A phenylalanine on one of the target's strands lies at the heart of this site, beneath the long CDR3 loop of a nanobody. The target is a bacterial protein of the alpha/beta hydrolase family, possibly a single domain of it. Every structure and binding outcome here is computed, and none is measured.

Target: MWLAGFSFGSYISIAHARQLDAAALISVAPPVGRWPFDALALPGCPWLVVQGENDEVVDPQAVFDFVERLESKPVLIRMPDTGHFFHRRLMDLRGAVRHAIRGWLPPPREVT

Starting nanobody: QVQLVESGGGLVQAGGSLRLSCAASGLTISRYALGWFRQAPGKEREFVAAIFRDGKTVYADSVKGRFTISRDNSKNTQYLQMNSLKPEDTAVYYCAATLLNLGDDVSPSEYWGQGTQVTVSS

Predicted complex (target, then binder):
Amino acid sequence: MWLAGFSFGSYISIAHARQLDAAALISVAPPVGRWPFDALALPGCPWLVVQGENDEVVDPQAVFDFVERLESKPVLIRMPDTGHFFHRRLMDLRGAVRHAIRGWLPPPREVT
Amino acid sequence: QVQLVESGGGLVQAGGSLRLSCAASGLTISRYALGWFRQAPGKEREFVAAIFRDGKTVYADSVKGRFTISRDNSKNTQYLQMNSLKPEDTAVYYCAATLLNLGDDVSPSEYWGQGTQVTVSS
């Protein structure tokens, strides 16, 4: 089973990825700096993080710094000219995710 | 316009029970992951419970076995059943909904309720 979450949904899915035996994890706009991400147990599965560089709700630099601090880093996609809700960038979001996970077989079901 | 409206909070003695409701309008809850969070005075907002779109549930360790999240899609409402309440459960409780569907042309979204006070006396 794959997990995917947006904003606070990404916090919940990261926090419970091991409990749910997730085979893969996709986190979109994780609210680092607003929730205690440093206290979370790290996922033990392939992990993709996608963050807009102009996010008006979540500080993008806090997300980038959080990823950099991890010993086992997720794949990080930084999307230029992109806000928290991916306004006018939805197709770019979907394309970036599909490209990043193309080697993660078998393609799984998403859960948010 | 989207609204999430919590109800069912109040004052209860330790060991008692409450059921919180969160009625949604402007969105269809079956398309969302749903959750409850709480914030006690002087503390950060913390996760309580969530129910994913496929019906799987997760809970904070502090409430596991005592609280149950559920939803009724026909009433567009989610619930939090809180049993064996403790003074430590005293907080404002917030419901929330979030959507991420990478297989559709629907933008990511998240919504929060205004909160309902739960006070547990010893």
């Amino acid at each position: 089973m794959w997990l995917a979450g947006f904003s606070f949904g990404s916090y919940i899915s990261i926090a419970h990825a091991r409990q749910l035996d997730a085979a893969a994890l996709i986190s979109v706009a994780p609210p680092v700096g607003r929730w205690p991400f440093d206290a979370l147990a790290l996922p033990g599965c392939p992990w993709l993080v996608v963050q807009g560089e102009n996010d008006e709700v979540v500080d993008p630099q806090a997300v980038f710094d959080f990823v950099e601090r991890l010993e086992s880093k997720p794949v990080l996609i930084r999307m230029p000219d992109t806000g928290h809700f991916f306004h006018r960038r939805l197709m770019d979001l979907r394309g970036a995710v599909r490209h990043a996970i193309r080697g993660w077989l078998p393609p799984p079901r998403e859960v948010t | 316009q989207v609204q999430l409206v919590e109800s069912g909070g109040g004052l209860v003695q330790a060991g008692g029970s409450l059921r919180l409701s969160c009625a949604a309008s402007g969105l269809t809850i079956s398309r969302y992951a749903l959750g409850w969070f709480r914030q006690a005075p002087g503390k950060e907002r913390e996760f309580v419970a969530a129910i994913f779109r496929d019906g799987k549930t997760v809970y904070a360790d502090s409430v596991k076995g005592r609280f149950t999240i559920s939803r009724d899609n026909s009433k567009n409402t989610q619930y939090l059943q809180m049993n064996s309440l403790k003074p430590e459960d005293t907080a404002v409780y917030y419901c929330a909904a979030t959507l991420l569907n990478l297989g559709d042309d629907v933008s990511p979204s998240e919504y929060w309720g205004q909160g309902t006070q739960v006070t547990v006396s010893s």

Numbering runs sequentially along each chain and follows no antibody scheme. That phenylalanine is target Phe6, with Phe8 nearby in a helix. Each variant is compared with the parent sequence, meaning the best design so far, and all substitutions are in the binder.

What happens with leucine in place of Pro108 and glycine in place of Ser109, both in CDR3?

Result: The variant comes out ahead in the prediction and becomes the parent sequence. Proline meets only target Phe6, while leucine also reaches Phe85, Phe86 and Leu90, plausibly burying more hydrophobic surface. Position 109 only grazes Phe6 either way. Binder Asp105 loses its salt bridge to target Arg94, which instead forms a hydrogen bond with the backbone of binder Gly103, and binder Val106 settles against target Leu90 and Arg94. This variant cannot separate the two substitutions' effects.

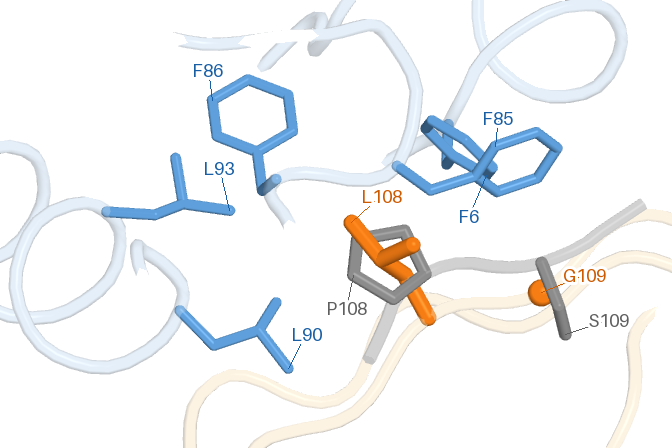
Leu108 and Gly109 near target Phe6, Phe85, Phe86 and Leu90, with old side chains gray, new ones orange and target residues blue. Each close-up shows one of several predicted models, with close polar atoms joined by dashes; the text follows the consensus of the predictions, so the two can differ.

How does lysine fare in place of Phe52 in CDR2?

Result: Computed binding goes down. The phenylalanine rests against target Ile12, Leu20 and Thr112. Lysine keeps Leu20 and finds Leu3 but loses the others, and a flexible, charged side chain probably suits this largely nonpolar patch less well.

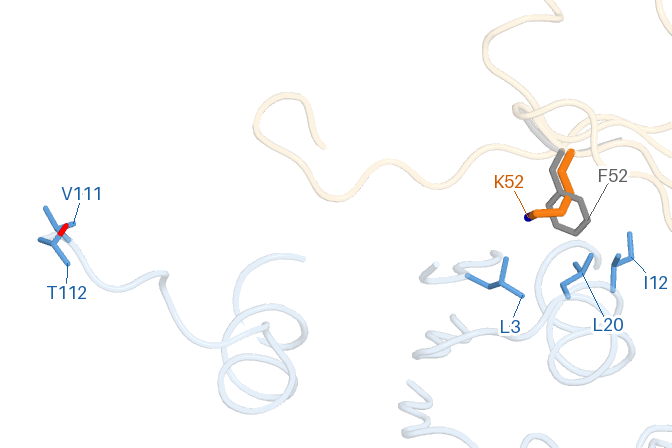
Lysine replacing Phe52, with target Leu3, Ile12, Leu20 and Thr112.

What about proline in place of Leu99 and aspartate in place of Tyr111, both in CDR3?

Result: The variant ranks far lower. It has no reliably predicted placement on the target, although Leu99 only brushes target Phe6 and binder Tyr111 makes no lasting contact. Proline's rigid backbone or the added charge may disturb the loop's shape.

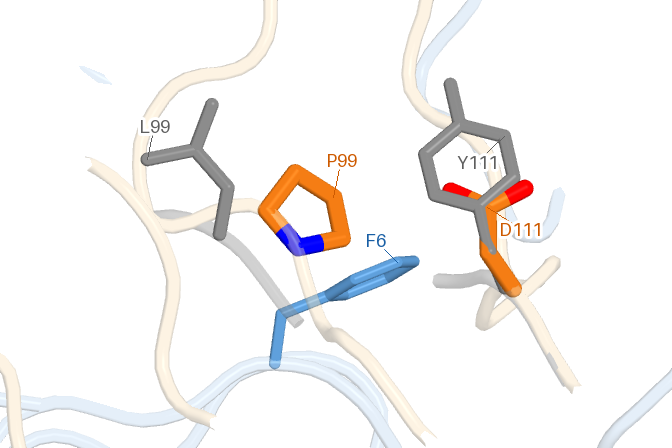
Pro99 and Asp111 laid onto the parent's pose, with target Phe6.

Suppose CDR3 has tryptophan in place of Leu100 and isoleucine in place of Leu102?

Result: This pair is predicted to bind worse. Tryptophan keeps target Ala4 and Val28, adds Ile26 and hydrogen-bonds to target Glu110, but gives up Gly5 and Phe6. Isoleucine keeps target Val97, trades Leu93 for Arg94 and makes a backbone hydrogen bond to Arg98. The leucines' shapes may simply fit better, though either substitution could be responsible.

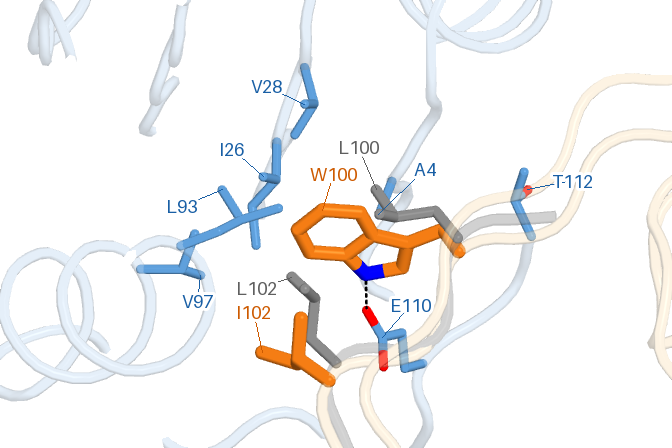
Trp100 and Ile102 with target Ala4, Ile26, Val28, Val97 and Glu110.

What does histidine do in place of Phe52?

Result: It falls behind in the prediction. Histidine still meets target Ile12 and Thr112 but loses Leu20, and binder Phe47 slips from target Ile12 and His16 to Tyr11. A smaller, more polar ring seems a poorer match for this patch.

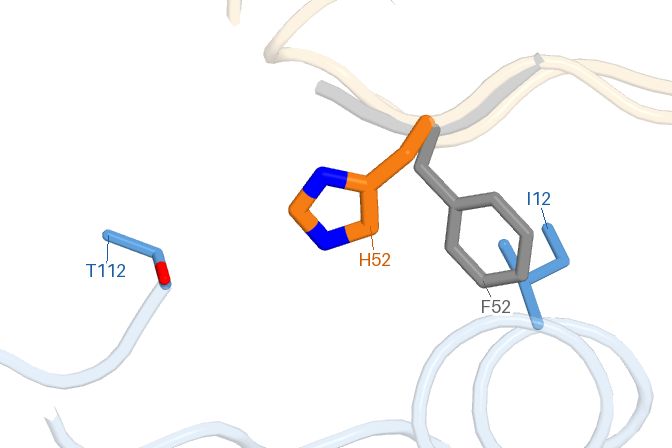
Histidine replacing Phe52, the parent laid onto the new pose, with target Ile12 and Thr112.

And threonine in place of Tyr59 in CDR2?

Result: Computed binding is essentially unchanged, and the parent sequence stays. Both residues only skim target His16, so the ring appears to contribute little.

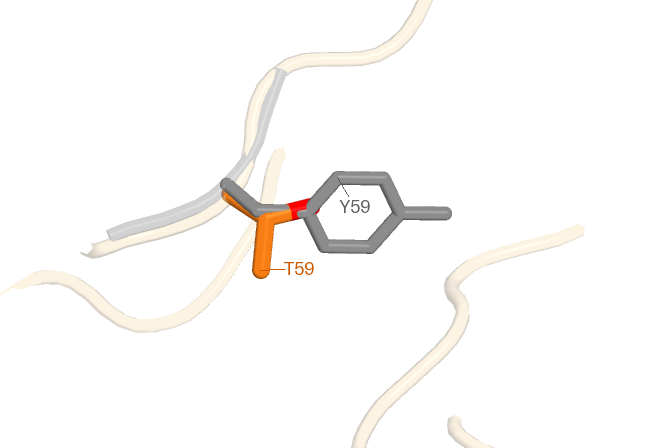
Threonine replacing Tyr59, with no target residue close enough to draw.

What follows from tyrosine in place of Asp54, also in CDR2?

Result: The variant ranks about level and is not kept. Aspartate touches target Val111, whereas tyrosine lies against target Met1, Glu110 and Thr112. These belong to loops at the chain's ends, where extra contact may be worth little.

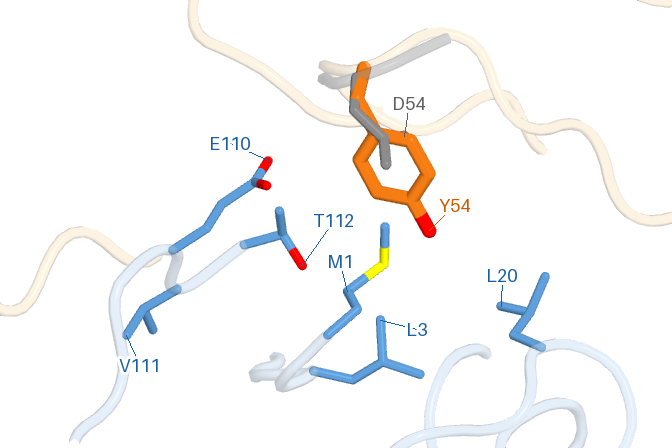
Tyrosine replacing Asp54, with target Met1, Glu110, Val111 and Thr112.

How about threonine in place of Phe52, with valine in place of Thr98 in CDR3?

Result: Together they rank lower. The short threonine at 52 has no consistent contact with the target. Valine at 98 touches target Phe6 and Phe8 but lacks the hydroxyl that bonds Thr98 to the Phe6 backbone. Binder Arg45 also comes near the like-charged target Arg34. Any of these could contribute.

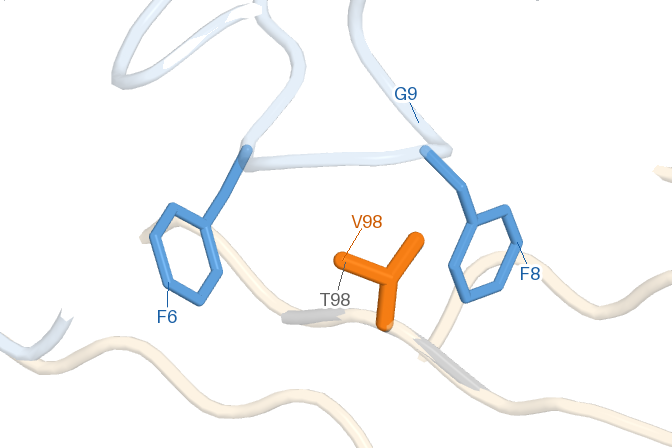
Valine replacing Thr98, with target Phe6, Phe8 and Gly9.

What if CDR2 carries aspartate in place of Thr57 and asparagine in place of Tyr59?

Result: The prediction hardly moves, and neither is retained. Before and after, position 57 just brushes target Gln19 and position 59 target His16, suggesting a tolerant rim.

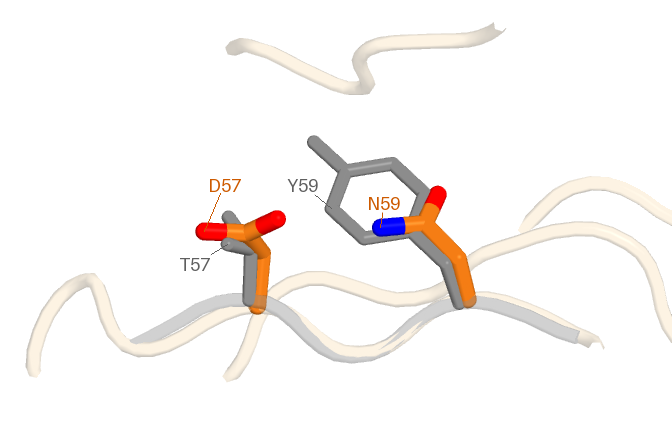
Asp57 and Asn59, with no target residue close enough to draw.

What comes of serine in place of Asp54 and phenylalanine in place of Leu108?

Result: Computed binding drops. Serine loses the contact with target Val111. Phenylalanine meets the same target Phe6, Phe85, Phe86 and Leu90 as leucine, and binder Asp104 gains a salt bridge to target Arg94. The ring may fit less comfortably, but the contacts do not settle the cause.

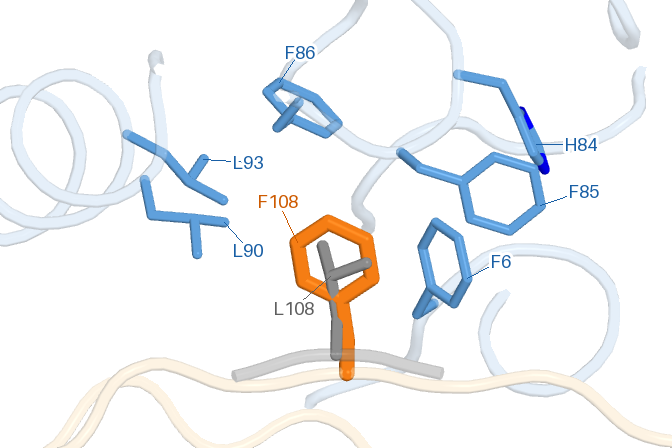
Phenylalanine replacing Leu108, among target Phe6, Phe85, Phe86 and Leu90.

How does histidine do in place of Ala33 in CDR1?

Result: It comes out roughly even and is set aside. Like alanine, it touches target Thr112. Binder Phe52 gains target Leu3 and Ser13, and binder Arg53 forms a salt bridge with target Glu110, without evident benefit.

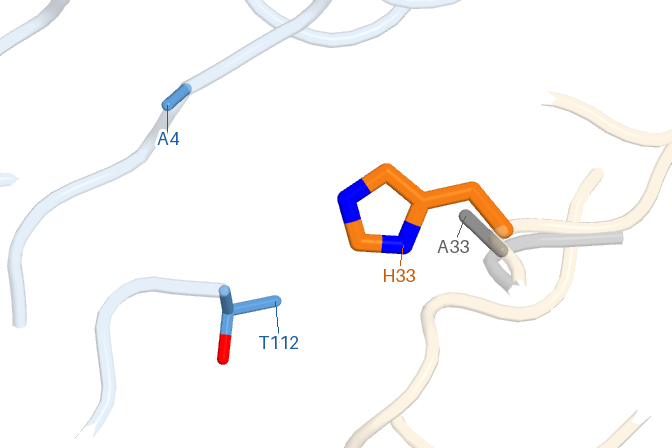
Histidine replacing Ala33, with target Ala4 and Thr112.

What about valine in place of Ala96 and serine in place of Thr98, at the base of CDR3?

Result: The variant is predicted to bind worse. Both positions still touch target Phe8, and serine preserves the hydrogen bond to the target Phe6 backbone, so the contacts offer no explanation. The fit around Phe8 may be sensitive to a little more or less bulk.

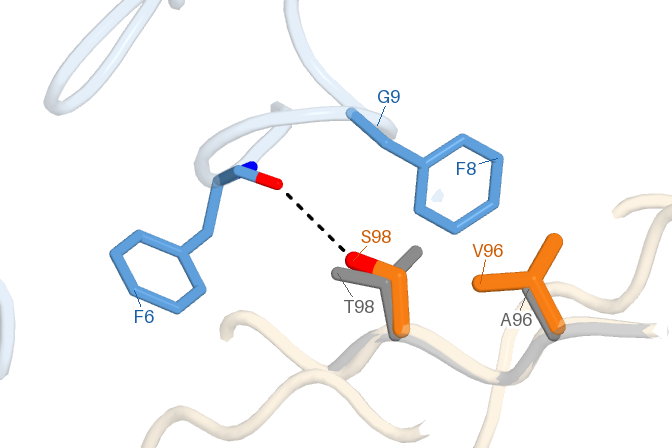
Val96 and Ser98 with target Phe6, Phe8 and Gly9.

What happens with glutamate in place of Arg53 in CDR2 and arginine in place of Leu102?

Result: Computed binding falls steeply. The whole pose shifts. Position 53 loses its backbone hydrogen bond with target Thr112, position 102 leaves target Leu93 and Val97 for Met1, and binder Thr98 loses its bond to target Phe6. Arginine is plausibly unwelcome on a hydrophobic patch flanked by target Arg94 and Arg98, though the charge reversal at 53 may share the blame.

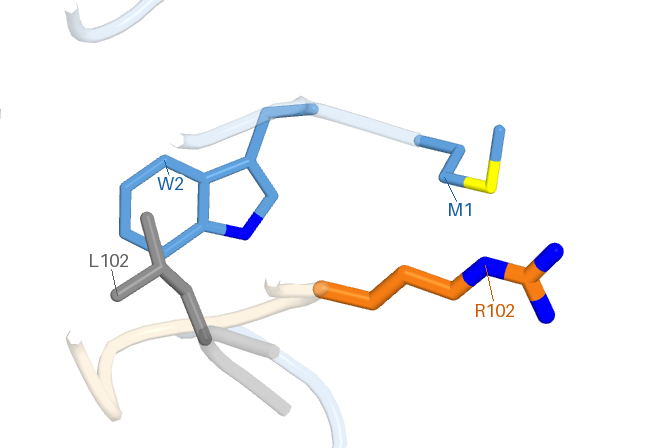
Arginine replacing Leu102, the parent laid onto the new pose, with target Met1 and Trp2.

And serine in place of Leu108?

Result: The variant comes out far behind in the prediction. Serine touches only target Phe6, abandoning Phe85, Phe86 and Leu90. This lone substitution points to hydrophobic bulk at 108 as a mainstay of the interface, and suggests that leucine drives the first variant's gain.

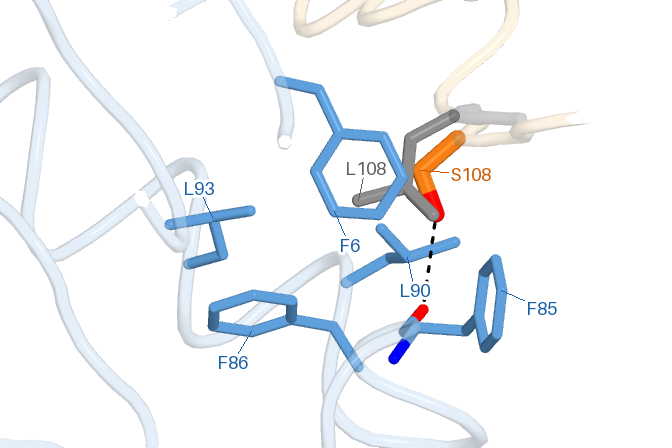
Serine replacing Leu108, with target Phe6, Phe85, Phe86 and Leu90.

Suppose CDR3 has tryptophan in place of Ala97 and leucine in place of Tyr111?

Result: The ranking is much the same, so the parent sequence stands. Even tryptophan at 97 only grazes target Phe8, and position 111 stays clear of the target. Binder Tyr111 therefore seems dispensable, at least in this pairing.

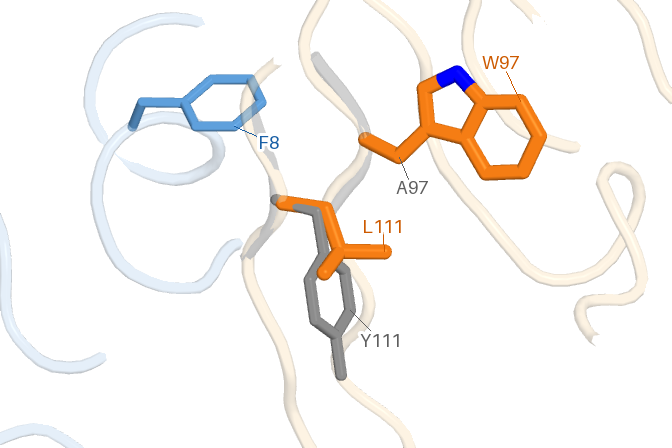
Trp97 and Leu111 with target Phe8.

What do asparagine in place of Lys56 and lysine in place of Val58 do in CDR2?

Result: They rank lower. Position 56 loses its light touch on target Met1 and Leu20. Lysine at 58 keeps target His16 and Leu20 and adds a hydrogen bond to Gln19, but binder Phe47 loses His16. The new polar bond apparently fails to make up for the lost packing.

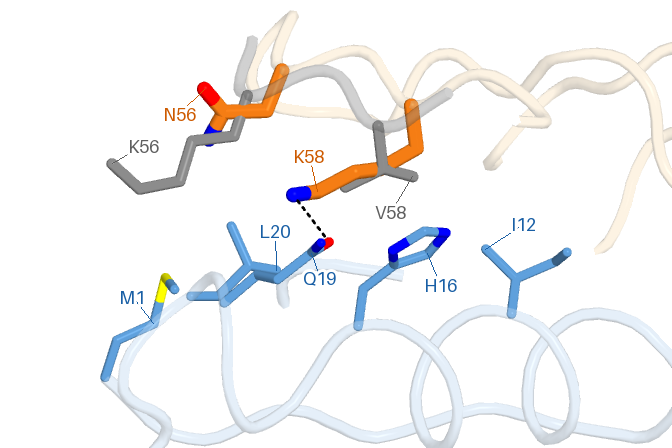
Asn56 and Lys58 with target Met1, His16, Gln19 and Leu20.

How does asparagine fare in place of Leu102?

Result: Predicted binding goes down. Asparagine keeps target Val97 but exchanges Leu93 for Arg94, and binder Leu100 loses target Phe6. A new salt bridge between binder Asp104 and target Arg94 does not rescue it. A polar amide probably covers this hydrophobic helix face less well than leucine.

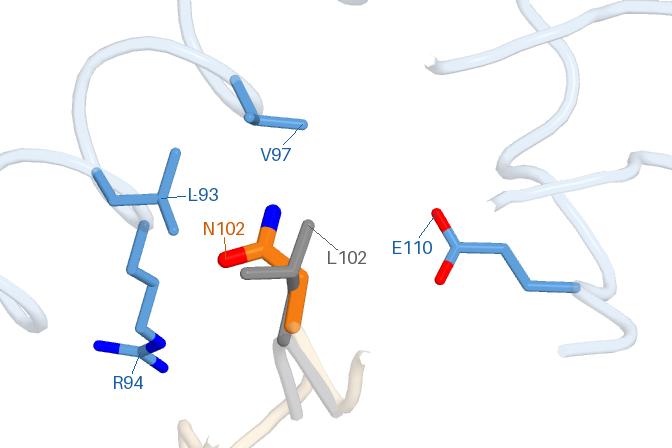
Asparagine replacing Leu102, with target Leu93, Arg94 and Val97.

What about methionine in place of Ala33?

Result: The variant ranks higher and becomes the parent sequence. Where alanine touches target Thr112, methionine extends to Gly9 and Ile12. Its flexible, nonpolar side chain likely fills space against that helix in a way histidine does not. Binder Phe52 also gains target Leu3, and binder Arg53 hydrogen-bonds to the backbone of target Val111.

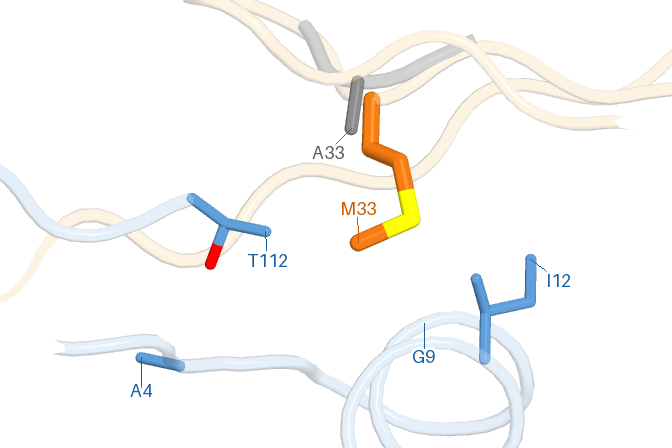
Methionine replacing Ala33, with target Ala4, Gly9, Ile12 and Thr112.

The best design overall carries Met33, Leu108 and Gly109. It is predicted to bind far better than the starting nanobody, with a confidently modelled interface.

Final sequence: QVQLVESGGGLVQAGGSLRLSCAASGLTISRYMLGWFRQAPGKEREFVAAIFRDGKTVYADSVKGRFTISRDNSKNTQYLQMNSLKPEDTAVYYCAATLLNLGDDVSLGEYWGQGTQVTVSS

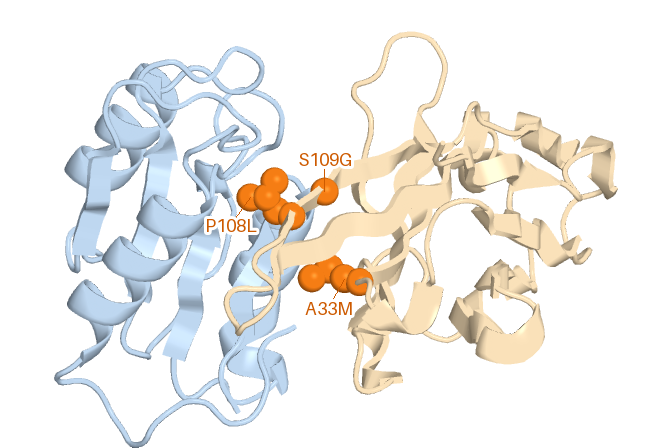
The final complex, target pale blue and binder pale orange, with side chains that differ from the start as orange spheres.

The predictions favor a binder that covers this target's hydrophobic surface with well-fitted nonpolar side chains. In CDR3, that means leucine at 108 against target Phe6, Phe85, Phe86 and Leu90, leucine at 102 against Leu93 and Val97, and leucine at 100 along the strands. Target Ile12 is best served by methionine at binder position 33 and phenylalanine at 52. Binder Phe37, Phe47 and Trp112, never varied, complete the cover over target Phe8, Ile12, His16 and Trp35. Binder Ala96 and Thr98 are worth keeping beside target Phe8, as is Val58 against His16 and Leu20, though the evidence comes from paired substitutions.

The predictions disfavor polar or charged side chains at binder positions 52 and 102, a small polar one at 108, and the combination of Pro99 with Asp111. Positions 57, 59 and 97 appear tolerant, and extra salt bridges or hydrogen bonds do not seem to repay lost hydrophobic contact.